Designing a minibinder against a Bacillus nakamurai IDEAL domain

A tyrosine on a loop is the landmark of this site on an IDEAL domain-containing protein from Bacillus nakamurai. Beside it, the target's helices present both hydrophobic and charged side chains.

The target sequence is MELERSKLLKNQVQIVINLIQDRKRNNEHSFYDTLLNRLYKIYELLKEERLRNENINGAMRAYLDTNLVKSYSDPLVIELDKLEMLLK

The starting 65-residue minibinder is MSEEEEKEVRKLKKMIRIVEKEIRELEREKRKSGSKEAAEALQEEIDELRKVLRILKRRLREILQ

Folding the sequences together gives this model.
């Protein structure tokens, strides 16, 4: 994995983690916990330079199926899509 | 196309319609705004919705191909 791509991935994972942690402070939901666990694993693998086929496929679909999306200008939609694309 | 993909297509089409409606409503509010600051804030929200709309349409196209 190229050094620049690795930096972009780490940054994007952190952005999504931060968004979810902030929302979790105000509203518990299993979607957040499930996604955070996947993100923590991916982040640790990135730090160890061991990421291979790990992804968040299905996360966007799961998010859109929840009642957590209050407004479609919601930055989580944008940042999840970006992360899913970077992990391809 | 699988049953899961059919459900996703229906969901994406519904969401696209909702986002397009919201954009039209915000464009109307922008035209009625009495201040530059209000118009700029509405434009920023419109721009964010257009990003989401592009994402939804791209995901829909990927399933239908």
């Amino acid at each position: 994995m190229e050094l620049e791509r690795s930096k972009l991935l780490k940054n994007q994972v952190q952005i999504v983690i931060n968004l979810i942690q902030d929302r979790k402070r105000n509203n518990e939901h299993s979607f957040y916990d499930t996604l955070l666990n996947r993100l923590y694993k991916i982040y640790e693998l990135l730090k160890e330079e061991r990421l291979r086929n790990e992804n968040i496929n299905g996360a966007m679909r799961a998010y859109l199926d929840t009642n957590l999306v209050k407004s479609y200008s919601d930055p989580l939609v944008i940042e999840l899509d970006k992360l899913e694309m970077l992990l391809k | 196309m699988s049953e899961e993909e059919e459900k996703e297509v229906r969901k994406l089409k519904k969401m696209i319609r909702i986002v397009e409606k919201e954009i039209r409503e915000l464009e109307r509010e922008k035209r009625k705004s009495g201040s530059k600051e209000a118009a700029e804030a509405l434009q920023e929200e419109i721009d964010e919705l257009r990003k989401v709309l592009r994402i939804l349409k791209r995901r829909l196209r990927e399933i239908l191909q």

All structures and binding outcomes here are computer predictions, not measurements.

The binder's first helix lays Met15, Ile18 and Val19 against target Tyr72, while its second runs past target Ile78 toward Asp81 and Glu84. Each round makes replacements in the parent sequence, the best binder so far, and is judged against it.

We begin with isoleucine 55 to glutamate and arginine 58 to phenylalanine, in the second helix. Ile55 rests on target Ile78 and Asp81, while Arg58 forms a salt bridge with Asp81. Predicted affinity decreases sharply, and the binder has no reliable placement. Adding a negative charge near Asp81 while removing a positive one is a plausible cause.

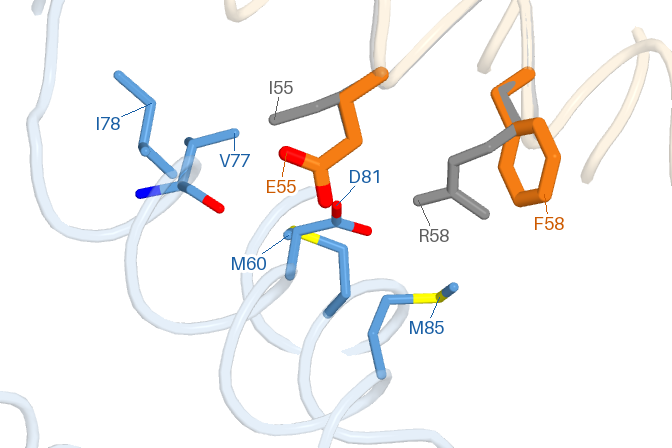
Isoleucine 55 to glutamate and arginine 58 to phenylalanine, overlaid on the parent's pose, with old side chains gray, new ones orange and target residues, including Ile78 and Asp81, blue. Throughout, dashed lines are the polar contacts of just the one model drawn; the text follows the consensus of the predictions, so the two can differ.

Next come glutamate 8 to glutamine, in the first helix, and arginine 58 to histidine. The original residues pair with target Arg61 and Asp81, respectively. The modelled interaction gets weaker. The binding geometry becomes uncertain, perhaps because both new side chains are largely neutral.

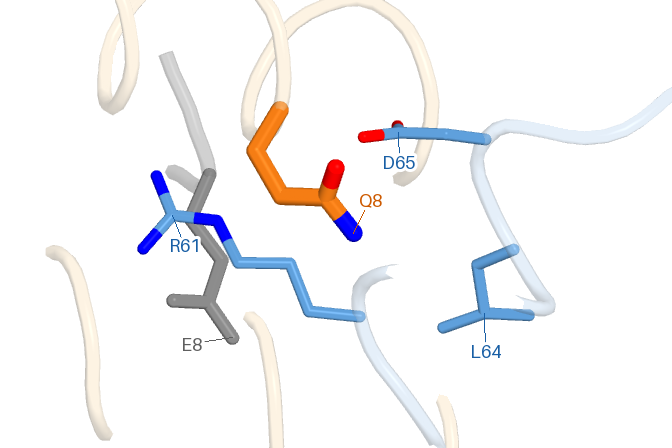
Glutamate 8 to glutamine, near target Arg61, Leu64 and Asp65.

Leucine 56 to phenylalanine alters a second-helix residue that only grazes target Leu64. Predicted affinity increases, and this becomes the parent sequence. Phe56 settles against target Leu64 and Val77, so the larger ring probably fills hydrophobic space that leucine leaves open.

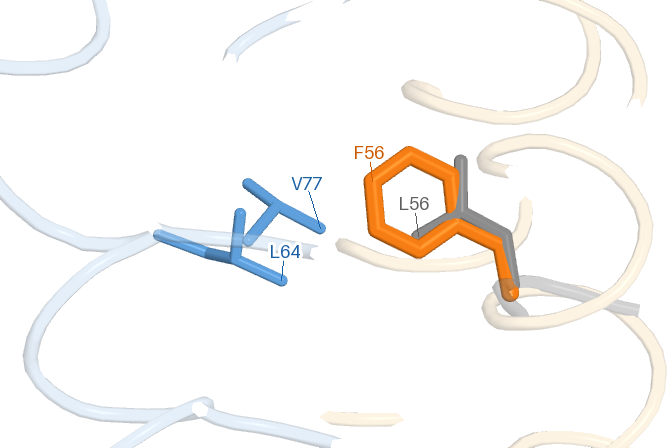
Leucine 56 to phenylalanine, with target Leu64 and Val77.

One turn away, valine 52 to alanine changes a residue nestled against target Tyr72, Val77 and Ile78. The modelled interface deteriorates. Alanine merely brushes target Tyr72 and Ser73, its methyl group apparently too short to cover the patch.

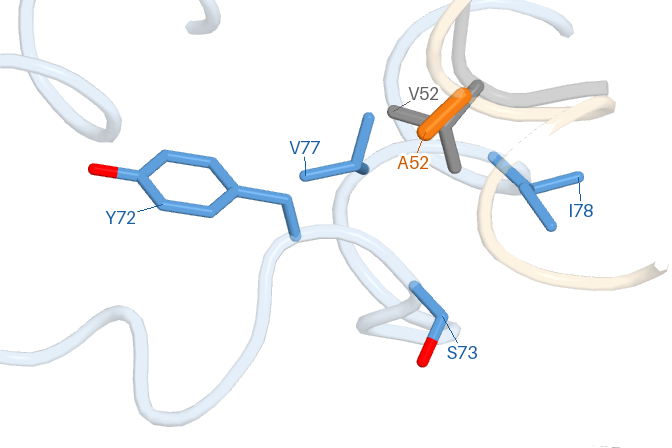
Valine 52 to alanine, among target Tyr72, Val77 and Ile78.

Glutamate 62 to aspartate shortens the second-helix partner of target Lys88. Predicted affinity is essentially unchanged. Asp62 makes no lasting target contact, suggesting that this salt bridge contributes little. The parent sequence keeps glutamate.

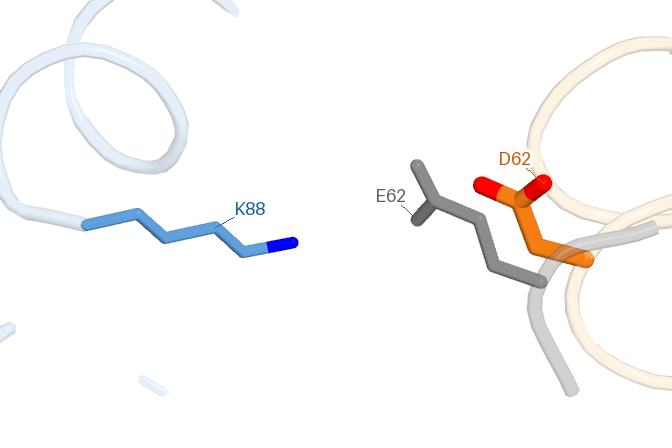
Glutamate 62 to aspartate, with target Lys88.

Valine 52 to isoleucine revisits the contact with target Tyr72, Val77 and Ile78. The modelled interaction holds steady, and valine stays. Isoleucine exchanges Tyr72 for Ser73 while retaining Val77 and Ile78, seemingly an even trade.

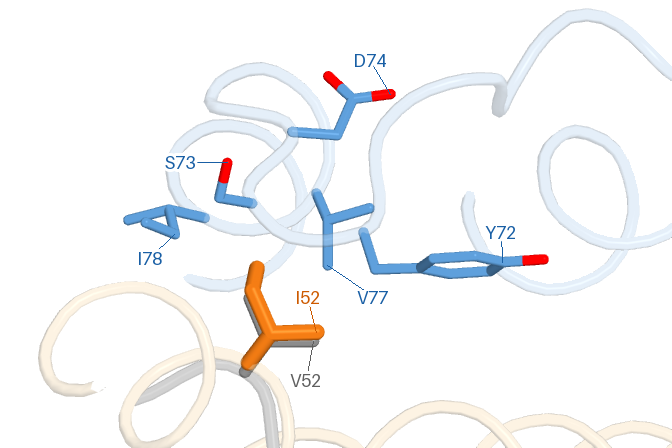
Valine 52 to isoleucine, among target Tyr72, Ser73, Val77 and Ile78.

Early in the first helix, glutamate 4 to serine replaces a residue now in glancing contact with target Arg61. Predicted stability is about the same. Serine's contact is equally faint, so charge here probably matters little. Glu4 is retained.

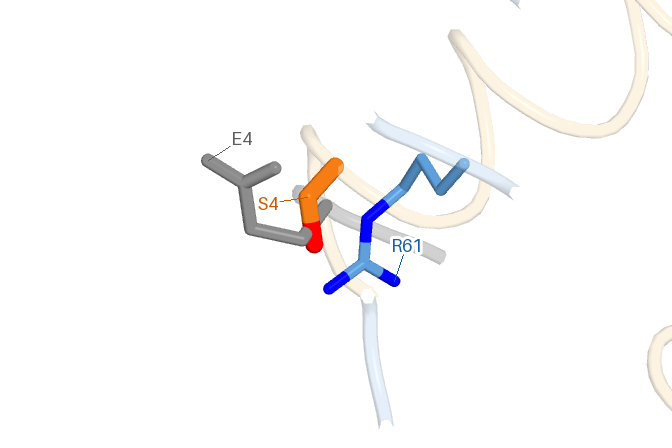
Glutamate 4 to serine, beside target Arg61.

Arginine 58 to glutamine changes a side chain that bridges to target Asp81, leans on Met85 and lies near the similarly charged Lys88. This is predicted to destabilize the complex severely, and no dependable arrangement emerges. Pairing with Asp81 likely outweighs any repulsion from Lys88.

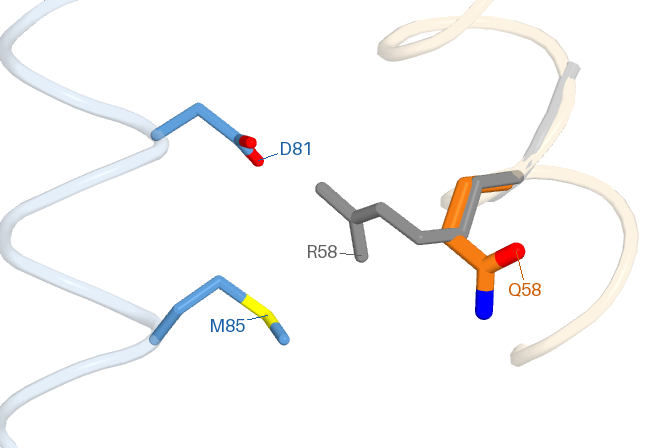
Arginine 58 to glutamine, overlaid on the parent's pose by target Asp81 and Met85.

Arginine 59 to lysine alters its neighbour, which lies against target Met60 and pairs with both Asp81 and Glu84. Predicted affinity decreases. Lysine keeps Met60 and Glu84 but loses Asp81, presumably because its amine cannot span the acids as arginine's broad guanidinium group does.

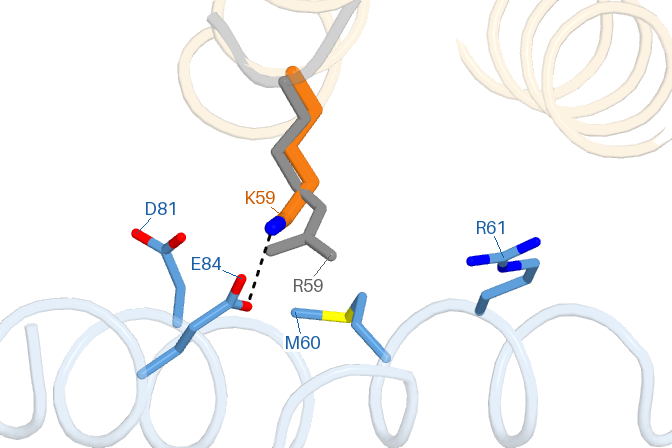
Arginine 59 to lysine, with target Met60, Asp81 and Glu84.

Arginine 58 to tyrosine and arginine 59 to methionine together replace both charged partners of target Asp81. The modelled interaction gets much weaker. The binder cannot be placed with confidence, probably because neutral side chains leave the target's acids uncompensated.

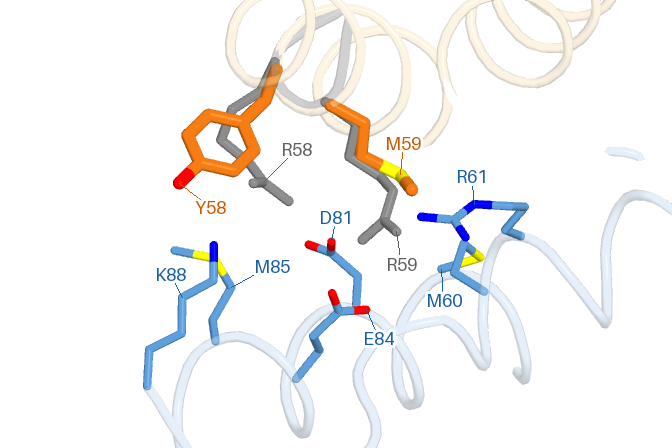
Arginine 58 to tyrosine and arginine 59 to methionine, overlaid on the parent's pose near target Asp81 and Glu84.

Another round changes those same partners of target Asp81, with arginine 58 to glutamine and arginine 59 to proline. Predicted affinity decreases steeply, leaving the contacts uncertain. Gln58 alone already causes a large loss, and proline, lacking a backbone amide hydrogen, may also disrupt the helix.

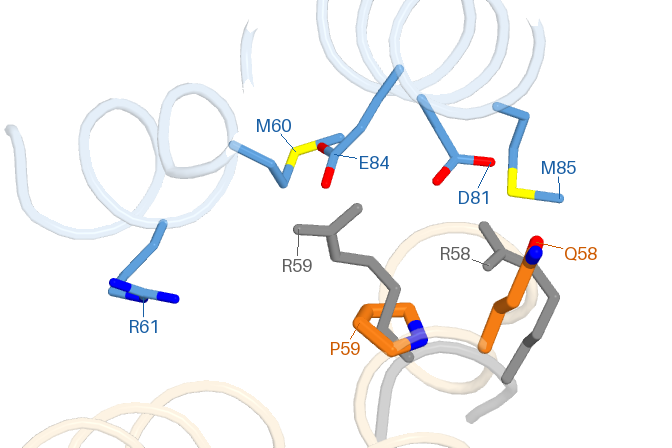
Arginine 58 to glutamine and arginine 59 to proline, overlaid on the parent's pose near target Asp81 and Glu84.

Glutamate 48 to aspartate changes a second-helix residue that skims target Ser73 and Ile78. The modelled interface is comparable, and the parent sequence stands. Aspartate just reaches Ser73, so neither acid appears to contribute much.

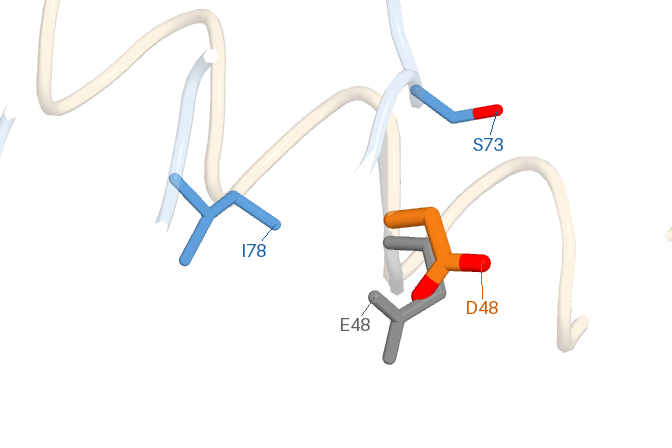
Glutamate 48 to aspartate, with target Ser73 and Ile78.

Isoleucine 55 to arginine replaces the side chain seated on target Ile78 and Asp81. The modelled interface deteriorates badly, with no trustworthy docking position. Despite the nearby acid, this spot seems to need compact hydrophobic packing, which also fits the earlier round containing Glu55.

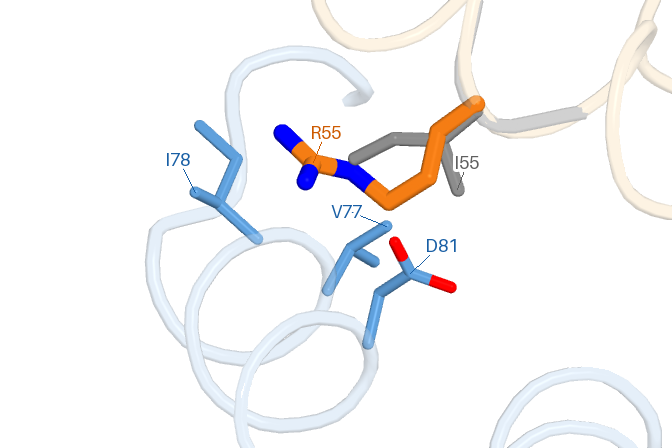
Isoleucine 55 to arginine, overlaid on the parent's pose by target Val77, Ile78 and Asp81.

Glutamate 5 to aspartate shortens a first-helix residue with no persistent target contact. The replacement is predicted to stabilize the complex and joins the parent sequence. Asp5 forms a salt bridge with target Arg61, and binder Lys7 gains one with target Asp65. A small adjustment of the helix may allow both.

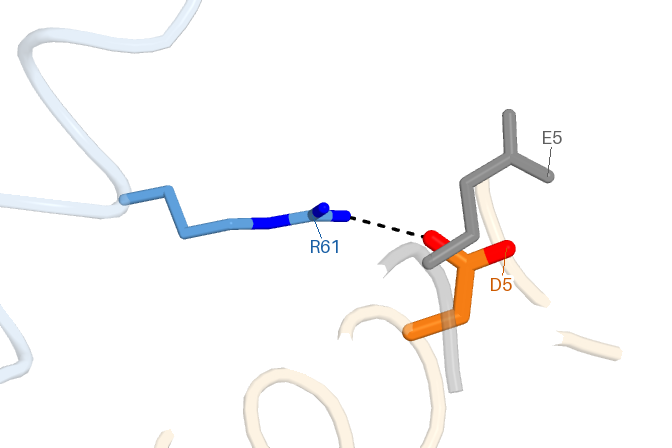
Glutamate 5 to aspartate, beside target Arg61.

Phenylalanine 56 to leucine comes with arginine 58 to leucine. The ring contacts target Leu64 and Val77, and the arginine pairs with Asp81. Predicted affinity decreases greatly, and the binder's position is unresolved. Earlier single replacements suggest that lost packing and lost charge both contribute.

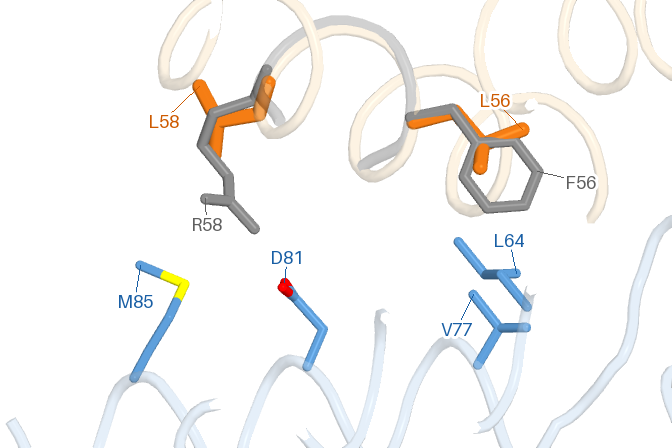
Phenylalanine 56 to leucine and arginine 58 to leucine, overlaid on the parent's pose near target Leu64, Val77 and Asp81.

Isoleucine 63 to phenylalanine, late in the second helix, changes a residue scarcely touching target Arg61. The modelled interaction gets far weaker. Phe63 finds no steady partner, the salt bridges of binder Asp5 and Lys7 disappear, and Val52 leaves target Ser73. Local contacts do not explain this, though the ring might disturb how the binder's helices fit together.

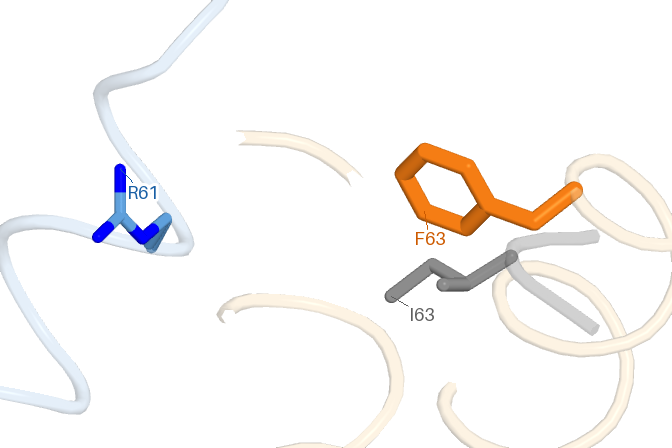
Isoleucine 63 to phenylalanine, with target Arg61.

Leucine 49 to arginine accompanies arginine 59 to phenylalanine. Leu49 sits against target Tyr72 and Ser73, while Arg59 engages Met60, Asp81 and Glu84. The pair is predicted to destabilize the complex greatly, and no clear binding mode remains. Charge in a packing position, lost salt bridges or both could be responsible.

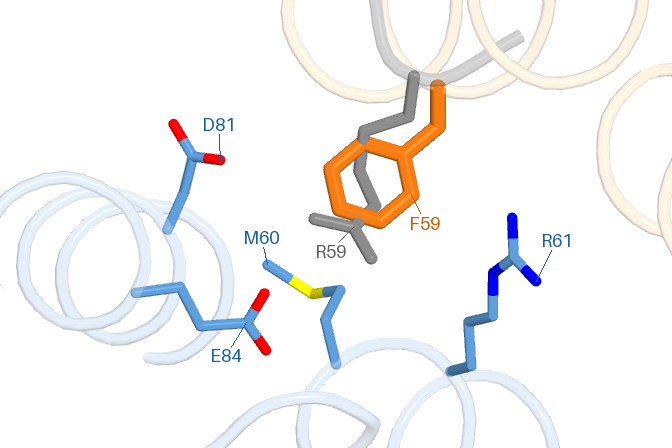
Arginine 59 to phenylalanine, with target Met60, Asp81 and Glu84.

Lysine 7 to leucine replaces the first-helix partner of target Asp65. Predicted affinity decreases. Leucine has no sustained target contact, while binder Asp5 loses target Arg61 and binder Val52 loses target Ser73. The cost may therefore extend beyond the lysine's own salt bridge.

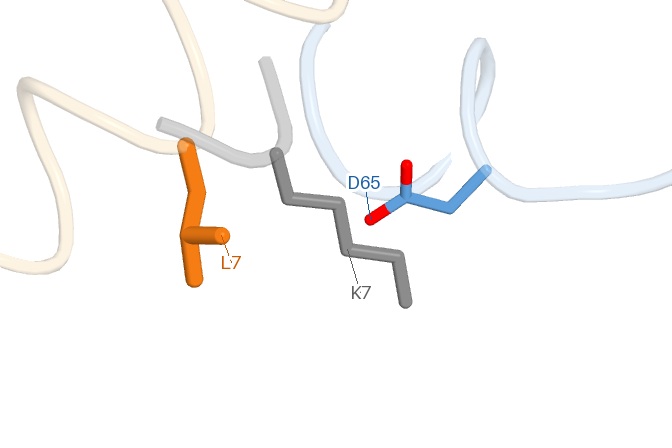
Lysine 7 to leucine, with target Asp65.

Glutamate 8 to tyrosine is combined with glutamate 48 to phenylalanine. Glu8 lies against target Arg61 in a salt bridge, whereas Glu48 hardly meets Ser73 and Ile78. The modelled interface improves greatly, and both replacements are kept. Tyr8 still rests on Arg61, and Phe48 covers target Ser73, Asp74, Pro75 and Ile78.

Elsewhere, binder Glu4 gains a backbone hydrogen bond with target Arg61, and Arg58 regains target Met85. The binder loses Lys7's salt bridge and the packing of Lys11 on target Leu64 and Val52 on target Ser73. The surface buried by Phe48 is a plausible source of the gain, but neither replacement is tested alone.

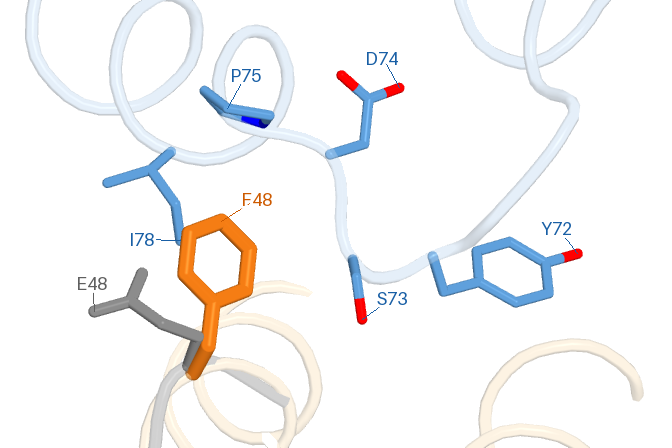
Glutamate 48 to phenylalanine, with target Ser73, Asp74, Pro75 and Ile78.

This design, carrying Asp5, Tyr8, Phe48 and Phe56, is the best overall, with a confidently modelled interface and much higher predicted affinity than the start.

Its sequence is MSEEDEKYVRKLKKMIRIVEKEIRELEREKRKSGSKEAAEALQEEIDFLRKVLRIFKRRLREILQ

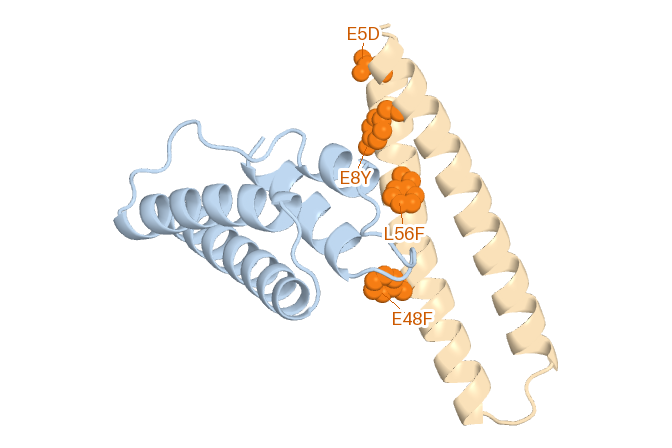
The final complex, with the target pale blue, the binder pale orange and side chains that differ from the start as orange spheres.

The predictions favor a hydrophobic centre flanked by complementary charges. Binder Met15, Ile18, Val19 and Leu49 gather around target Tyr72. The target's Leu64, Val77 and Ile78 suit valine or isoleucine at binder position 52, isoleucine at 55 and phenylalanine at 56. Target Asp81 and Glu84 call for arginines at 58 and 59, and even lysine falls short at 59. Aspartate at 5 and lysine at 7 are preferred, as are Tyr8 and Phe48 together.

Binder positions 4 and 62 tolerate the replacements tried. The predictions argue against shrinking position 52, placing a charge at 55, putting a bulky ring at 63 or giving up either arginine at 58 and 59.